Nanobody edits against an OmpA-like domain

The target is a bacterial OmpA-like domain-containing protein, possibly just one domain of it: MQSTAALKNIAKFLNANPEKKYLIVGHTDNVGDFDANIKLSTDRANAIVNVLVNKYSVNAAQLKAYGVGSTSPVANNATDDGTAINRRVEIVEQ

The starting nanobody, numbered sequentially along its chain, is: QVQLVESGGGLVQAGGSLKVSCAASGRTFSTGTMAWFRQAPGKEREFVSGIFSSGGSFYADSVKGRFTISRDNTKNTVSLQMDSLKPEDTAVYYCAAARRKFVLGGGVGSYDYWGQGTQVTVSS

Folding the sequences together gives this model.
């Protein structure tokens, strides 16, 4: 859990603001199968939700997880550096 | 509009320390995630560290334990303290700001505003 301090901080904000709702949106690069990348990005988003809910007691109703795979690249996926940059989780207020 | 201005870059010996700072201006800045990226010659821009307005911070594996990001919301500044510097840390360091309150990870496209960069050179 390399982002433990960040996840704890997000959880503190959410628990203090129970009316706010967020989407947890996972992304991948375009390396590999498209459907596998959808599943991978969804699994990443769900893992974040699970930590927030189970470890930090965030109300599950505040969160929805989605994976979008490689459908929303923010850098050129044709290079190794670009593909690493596209692997991320965004947390989007509804 | 948000404007970002980096400062504090320079030449430093391997094993040394340097602090880079980013001053932000603009009326809507204070709530979004801020981050440092870097770009070495011949390489793509890569994520270094990020910090939420609420103080949660996160780091690329290559700098964790050596670099510390900090943020002063009253001065609209973000800083990166870089310790135990190595020649491979040589790069132009860019400050970035997102409109989104929380961005977790190094997605360049999640950051809406970028500075011009400050050069950090680490000599052996």
């Amino acid at each position: 859990m390399q982002s433990t301090a960040a996840l704890k901080n997000i959880a503190k904000f959410l628990n203090a603001n129970p009316e706010k709702k967020y989407l947890i949106v996972g992304h991948t690069d375009n390396v590999g199968d498209f459907d596998a990348n959808i599943k991978l990005s969804t699994d990443r988003a769900n893992a974040i939700v699970n930590v927030l809910v189970n470890k930090y007691s965030v109300n599950a109703a505040q969160l929805k997880a989605y994976g979008v795979g490689s459908t929303s690249p923010v850098a050129n996926n044709a290079t190794d550096d670009g593909t690493a940059i596209n692997r991320r989780v965004e947390i989007v207020e509804q | 509009q948000v404007q970002l201005v980096e400062s504090g870059g320079g030449l430093v010996q391997a094993g040394g320390s340097l602090k880079v700072s980013c001053a932000a201006s603009g009326r809507t800045f204070s709530t979004g995630t801020m981050a440092w990226f870097r770009q070495a010659p011949g390489k793509e821009r890569e994520f270094v560290s990020g910090i939420f307005s609420s103080g949660g911070s996160f780091y690329a594996d290559s700098v964790k334990g050596r670099f510390t990001i900090s943020r002063d919301n009253t001065k609209n500044t973000v800083s990166l303290q870089m310790d135990s510097l190595k020649p491979e840390d040589t790069a132009v360091y860019y400050c970035a700001a997102a409109r989104r309150k929380f961005v977790l990870g190094g997605g360049v496209g999640s950051y809406d505003y970028w500075g011009q960069g400050t050069q950090v050179t680490v000599s052996s």

All structures and outcomes here come from computation, so read them as likely but unverified predictions.

The binder is altered by S54T, in CDR2, and its predicted grip on the target tightens. Like the serine, Thr54 hydrogen bonds to the target's Asn9 through both backbone and side chain, while the binder's Phe52 loses contact with that asparagine. The contacts show no obvious gain, though the branched threonine may steady the loop. This mutant becomes the current lead.

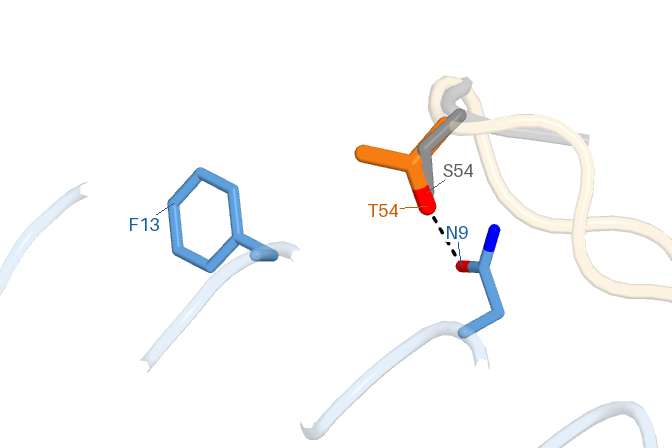
S54T beside the target's Asn9 and Phe13, with the old side chain gray, the new one orange and target residues blue. The close-ups each come from a single predicted structure, whose polar contacts are dashed; a bond that most other predictions lack is treated as absent in the text.

L104S, in CDR3, appears to impair binding severely in the model. The binder's Leu104 makes a backbone-to-backbone hydrogen bond with Val89, in a target strand. Serine instead bonds to the target's Gln2 and the Val89 backbone and touches Ile91. These contacts apparently don't make up for the leucine in this setting, and the lead stays.

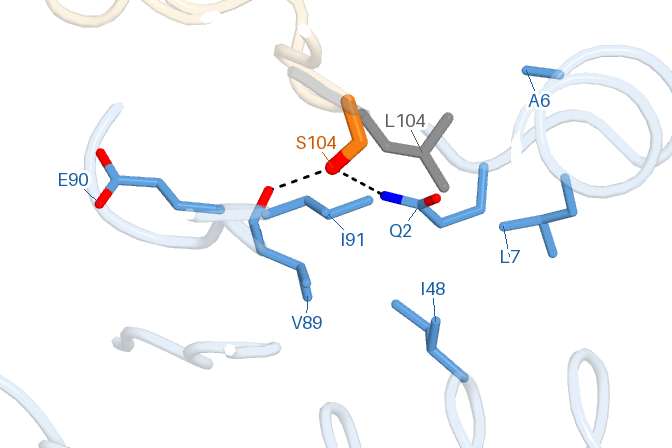
L104S with the target's Gln2, Leu7, Val89 and Ile91.

The R100K mutant, another CDR3 change, should bind much less tightly than the current lead. The binder's Arg100 rests on the target's Val92, whereas lysine makes a backbone bond with Glu93 and the pose shifts. The binder's Lys101 leaves the target's Phe13 for Val92 and a salt bridge with Glu90. Keeping the positive charge evidently isn't enough, so arginine stays.

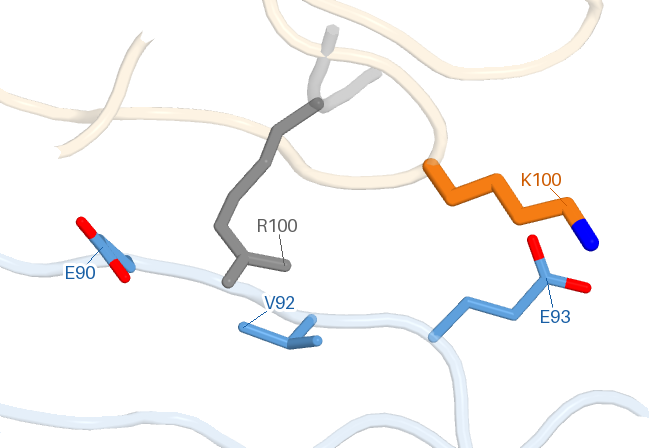
R100K near the target's Glu90, Val92 and Glu93.

Following F102Y+L104V, the complex shows greatly impaired predicted binding, and the binder cannot be placed reliably. In the lead, its Phe102 sits among the target's Ile10, Phe13, Tyr22 and Ile91. A hydroxyl could be costly in that hydrophobic patch, but valine might equally disturb the backbone bond from position 104 to the target's Val89. Neither edit is kept.

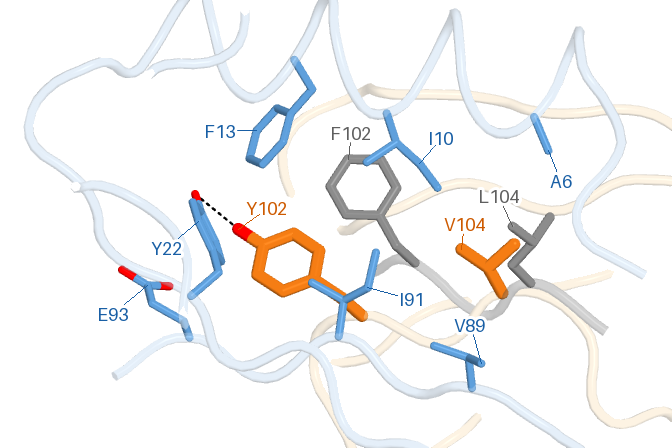
F102Y+L104V with the target's Ile10, Phe13, Tyr22, Val89 and Ile91.

With F52I+G109D, in CDR2 and CDR3 respectively, the modelled grip loosens. Isoleucine keeps the phenylalanine's contacts with the target's Ala6 and Ile10 and adds Asn9. Aspartate lies against the target's Val74 and Asn86, where glycine only grazes Val74 and Ile85. The pose moves, bringing CDR2 against the target's N-terminus and taking the binder's Lys101 off the target's Phe13. Either edit could be responsible, and both are dropped.

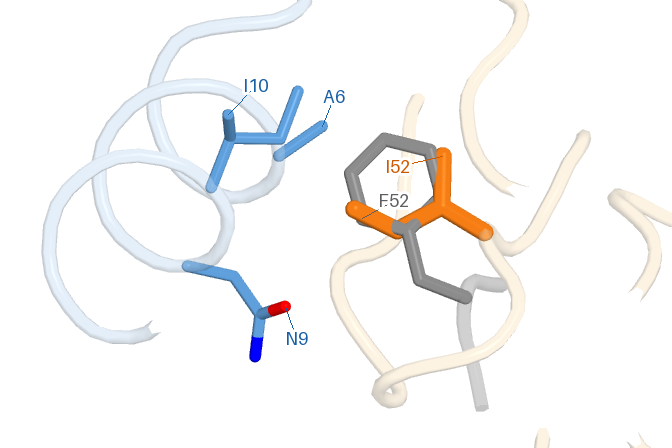
F52I against the target's Ala6, Asn9 and Ile10.

F52W appears to weaken predicted binding drastically. The binder's Phe52 lies on Ala6 and Ile10 of a target helix, but tryptophan yields no dependable model of the complex. The larger ring probably doesn't fit there, and the lead is unchanged.

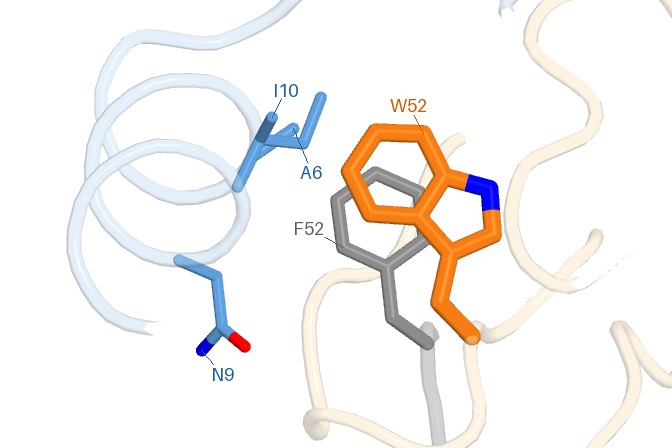
F52W beside the target's Ala6, Asn9 and Ile10.

The G55Q+V108Y mutant should bind more tightly than the current lead. Gln55 in CDR2 only brushes the target's Asn9, as glycine does, and Tyr108 in CDR3 takes over valine's contact with the target's Ile85. The binder's Thr54 now reaches the target's Phe13, and its Leu104 trades the backbone bond to the target's Val89 for contact with Leu7. This comparison can't divide the credit, and both edits go into the lead.

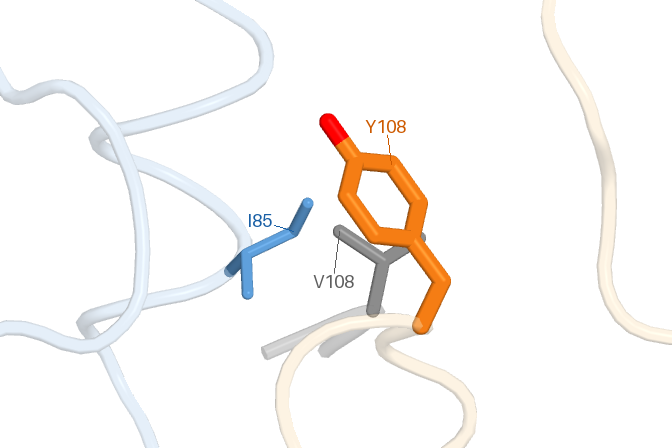
V108Y against the target's Ile85.

Following T54F, computed binding falls sharply. Phenylalanine touches the target's Asn9 and Phe13 but loses both of threonine's hydrogen bonds to Asn9, and the binder's Ser57 picks up a backbone bond to that residue. The site seems to suit a small hydroxyl side chain better than a ring, so Thr54 stays.

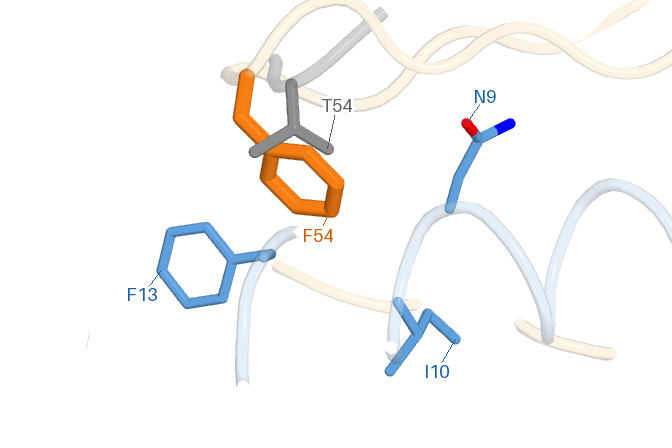
T54F with the target's Asn9, Ile10 and Phe13.

The binder is altered by T54F+G56Q, and its predicted hold becomes far weaker. No trustworthy pose emerges to compare with the lead, where the binder's Thr54 bonds to the target's Asn9 and its Gly56 skims it. T54F already fares badly alone, so this says little about glutamine. Both are discarded.

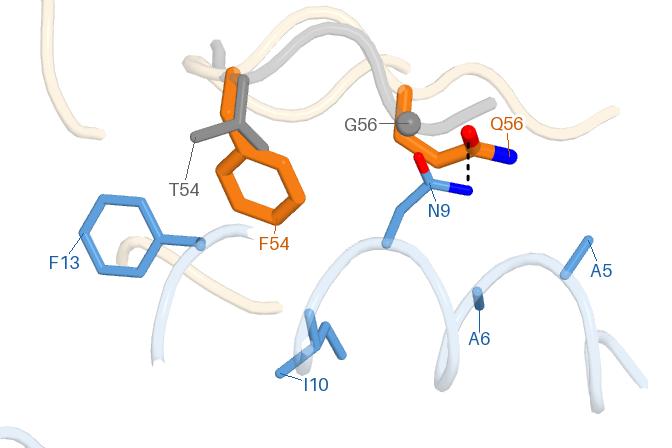
T54F+G56Q near the target's Ala6, Asn9 and Phe13.

G56Q+L104S appears to impair binding heavily in the model. Gln56 presses on the target's Asn9, which glycine hardly reaches. The pose shifts, and Asn9 bonds to the binder's Ser57 backbone in place of Thr54. At binder position 104, leucine's contacts with the target's Leu7, Ile10 and Ile91 shrink to Ile91 alone. Either change could explain the result, and the lead stands.

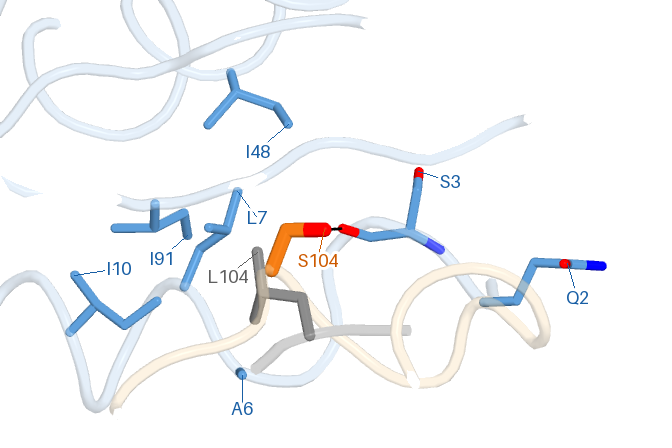
L104S with the target's Ser3, Leu7, Ile10 and Ile91.

The F52W mutant, now made with Gln55 and Tyr108 in the binder, should bind far less tightly than the current lead. Phenylalanine covers the target's Ala6, Asn9 and Ile10 here, while tryptophan again leaves the pose uncertain. The repeat supports a size limit against this helix, and Phe52 remains.

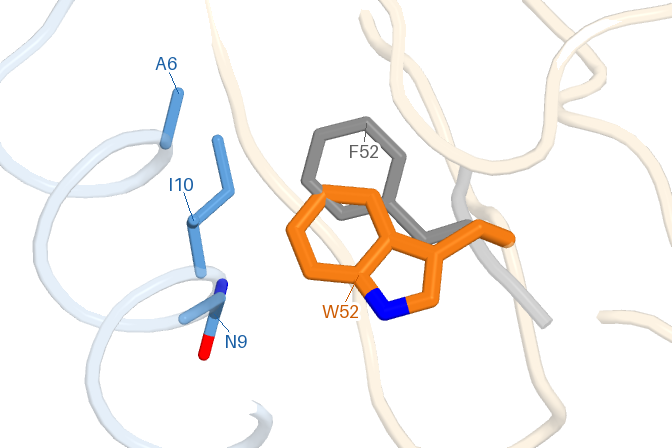
F52W against the target's Ala6, Asn9 and Ile10.

Following T54D, the complex shows much poorer predicted binding. Aspartate loses threonine's hydrogen bonds to the target's Asn9 and scarcely reaches Phe13, although the binder's Ser57 gains a backbone bond to Asn9. A charge beside an aromatic ring is plausibly a poor substitute for threonine's hydroxyl and methyl, and the edit is dropped.

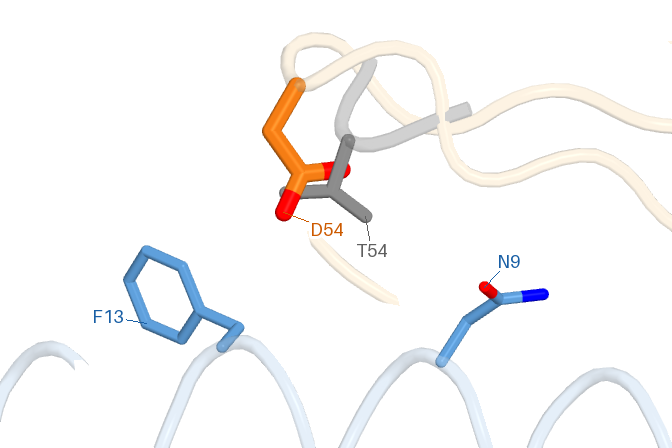
T54D beside the target's Asn9 and Phe13.

With R100K in the current lead, the modelled grip loosens. Here arginine forms a salt bridge with the target's Glu90 as well as lying on Val92, and lysine swaps both for a backbone bond to Glu93. The binder's Phe102 and Leu104 gain backbone bonds to the target strand, but its Lys101 again moves from the target's Phe13 to Val92. Arginine's longer reach may hold the loop in a better position, and it is retained.

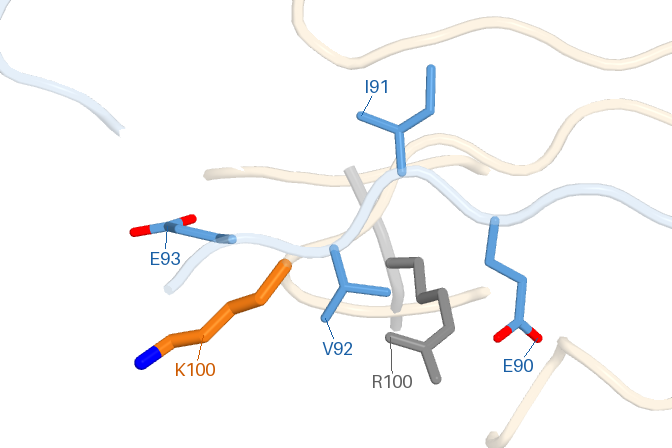
R100K with the target's Glu90, Ile91, Val92 and Glu93.

K101I+F102Y appears to damage predicted binding badly, leaving no reliable pose. In the lead, the binder's Lys101 and Phe102 both touch the target's Phe13, with Phe102 also contacting Ile10, Tyr22 and Ile91. Both mutants carrying Tyr102 lose their pose, which casts suspicion on the hydroxyl, but neither tests it alone. The pair is not kept.

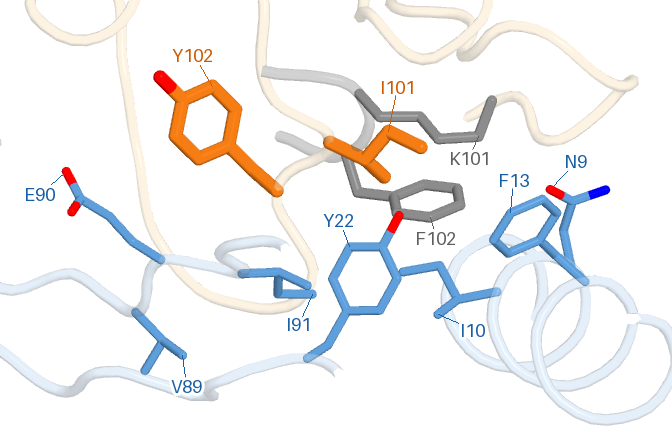
K101I+F102Y, laid onto the earlier design's pose, with the target's Ile10, Phe13, Tyr22 and Ile91.

The Y108V mutant should bind less tightly than the current lead. Valine still touches the target's Ile85, while the binder's Leu104 leaves the target's Leu7 and regains its backbone bond to Val89. Since the binder keeps Gln55, this reversal isolates a benefit from Tyr108, perhaps through broader coverage of the isoleucine or its effect on the loop. Tyrosine stays.

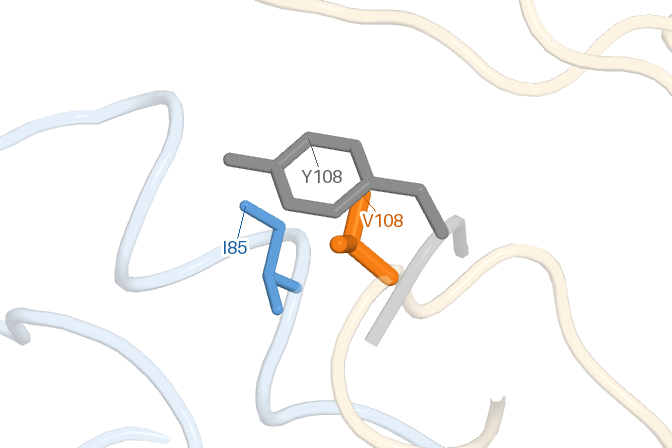
Y108V beside the target's Ile85.

Following L104S alone on the current lead, the complex shows improved predicted binding. Serine gives up leucine's contacts with the target's Leu7, Ile10 and Ile91 and makes a backbone-to-backbone bond with Ser3. The binder's Phe58 gains the target's Ala5, its Ser57 replaces Thr54 in bonding to the target's Asn9, and its framework Glu44 no longer sits close to the like charge of the target's Asp81. The edit is carried forward.

The earlier L104S single mutant lacks only G55Q+V108Y, so that pair seems to change what binder position 104 can accept. G56Q+L104S differs from this mutant only by Gln56, which implicates the glutamine in that loss. Thr54's hydrogen bonds also turn out to be dispensable here, so their loss may not fully explain T54F and T54D.

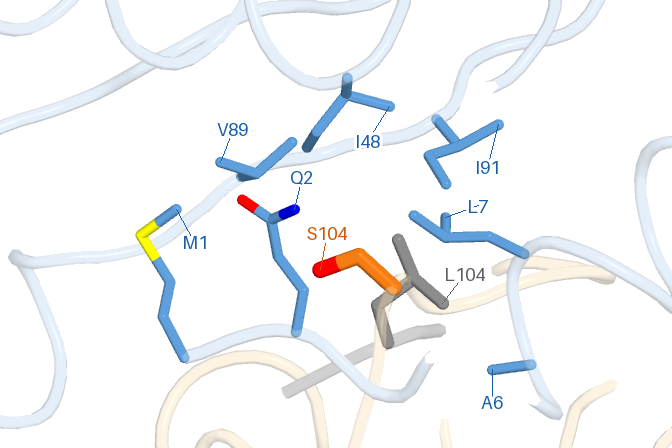
L104S with the target's Met1, Gln2, Leu7, Val89 and Ile91.

The best design overall is S54T+G55Q+L104S+V108Y, which has a confidently modelled interface and is predicted to bind far better than the start: QVQLVESGGGLVQAGGSLKVSCAASGRTFSTGTMAWFRQAPGKEREFVSGIFSTQGSFYADSVKGRFTISRDNTKNTVSLQMDSLKPEDTAVYYCAAARRKFVSGGGYGSYDYWGQGTQVTVSS

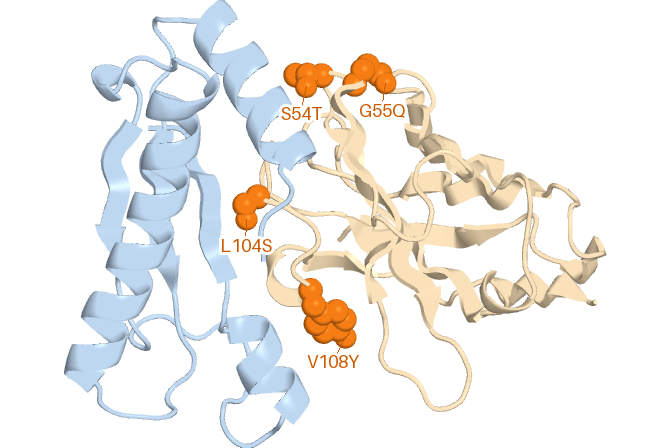
The whole final complex, with the target pale blue, the binder pale orange and the side chains that differ from the start as orange spheres.

Against this target, the predictions favor hydrophobic cover for the Ala6, Asn9 and Ile10 helix face and the adjoining Phe13, Tyr22 and Ile91 patch, supplied by the binder's Phe52, Phe58 and Phe102. They also favor a small, neutral threonine at binder position 54 and Lys101 beside the target's Phe13, Arg100 reaching the target's Glu90 and Val92, and Tyr108 on the target's Ile85. Serine at binder position 104 is preferred only with Gln55 and Tyr108 present, and Gln55's own contribution is unresolved.

On the binder, the predictions argue against tryptophan at 52, phenylalanine or aspartate at 54, glutamine at 56 and lysine at 100. Tyrosine at 102 is suspect, though it is only ever tried alongside another edit.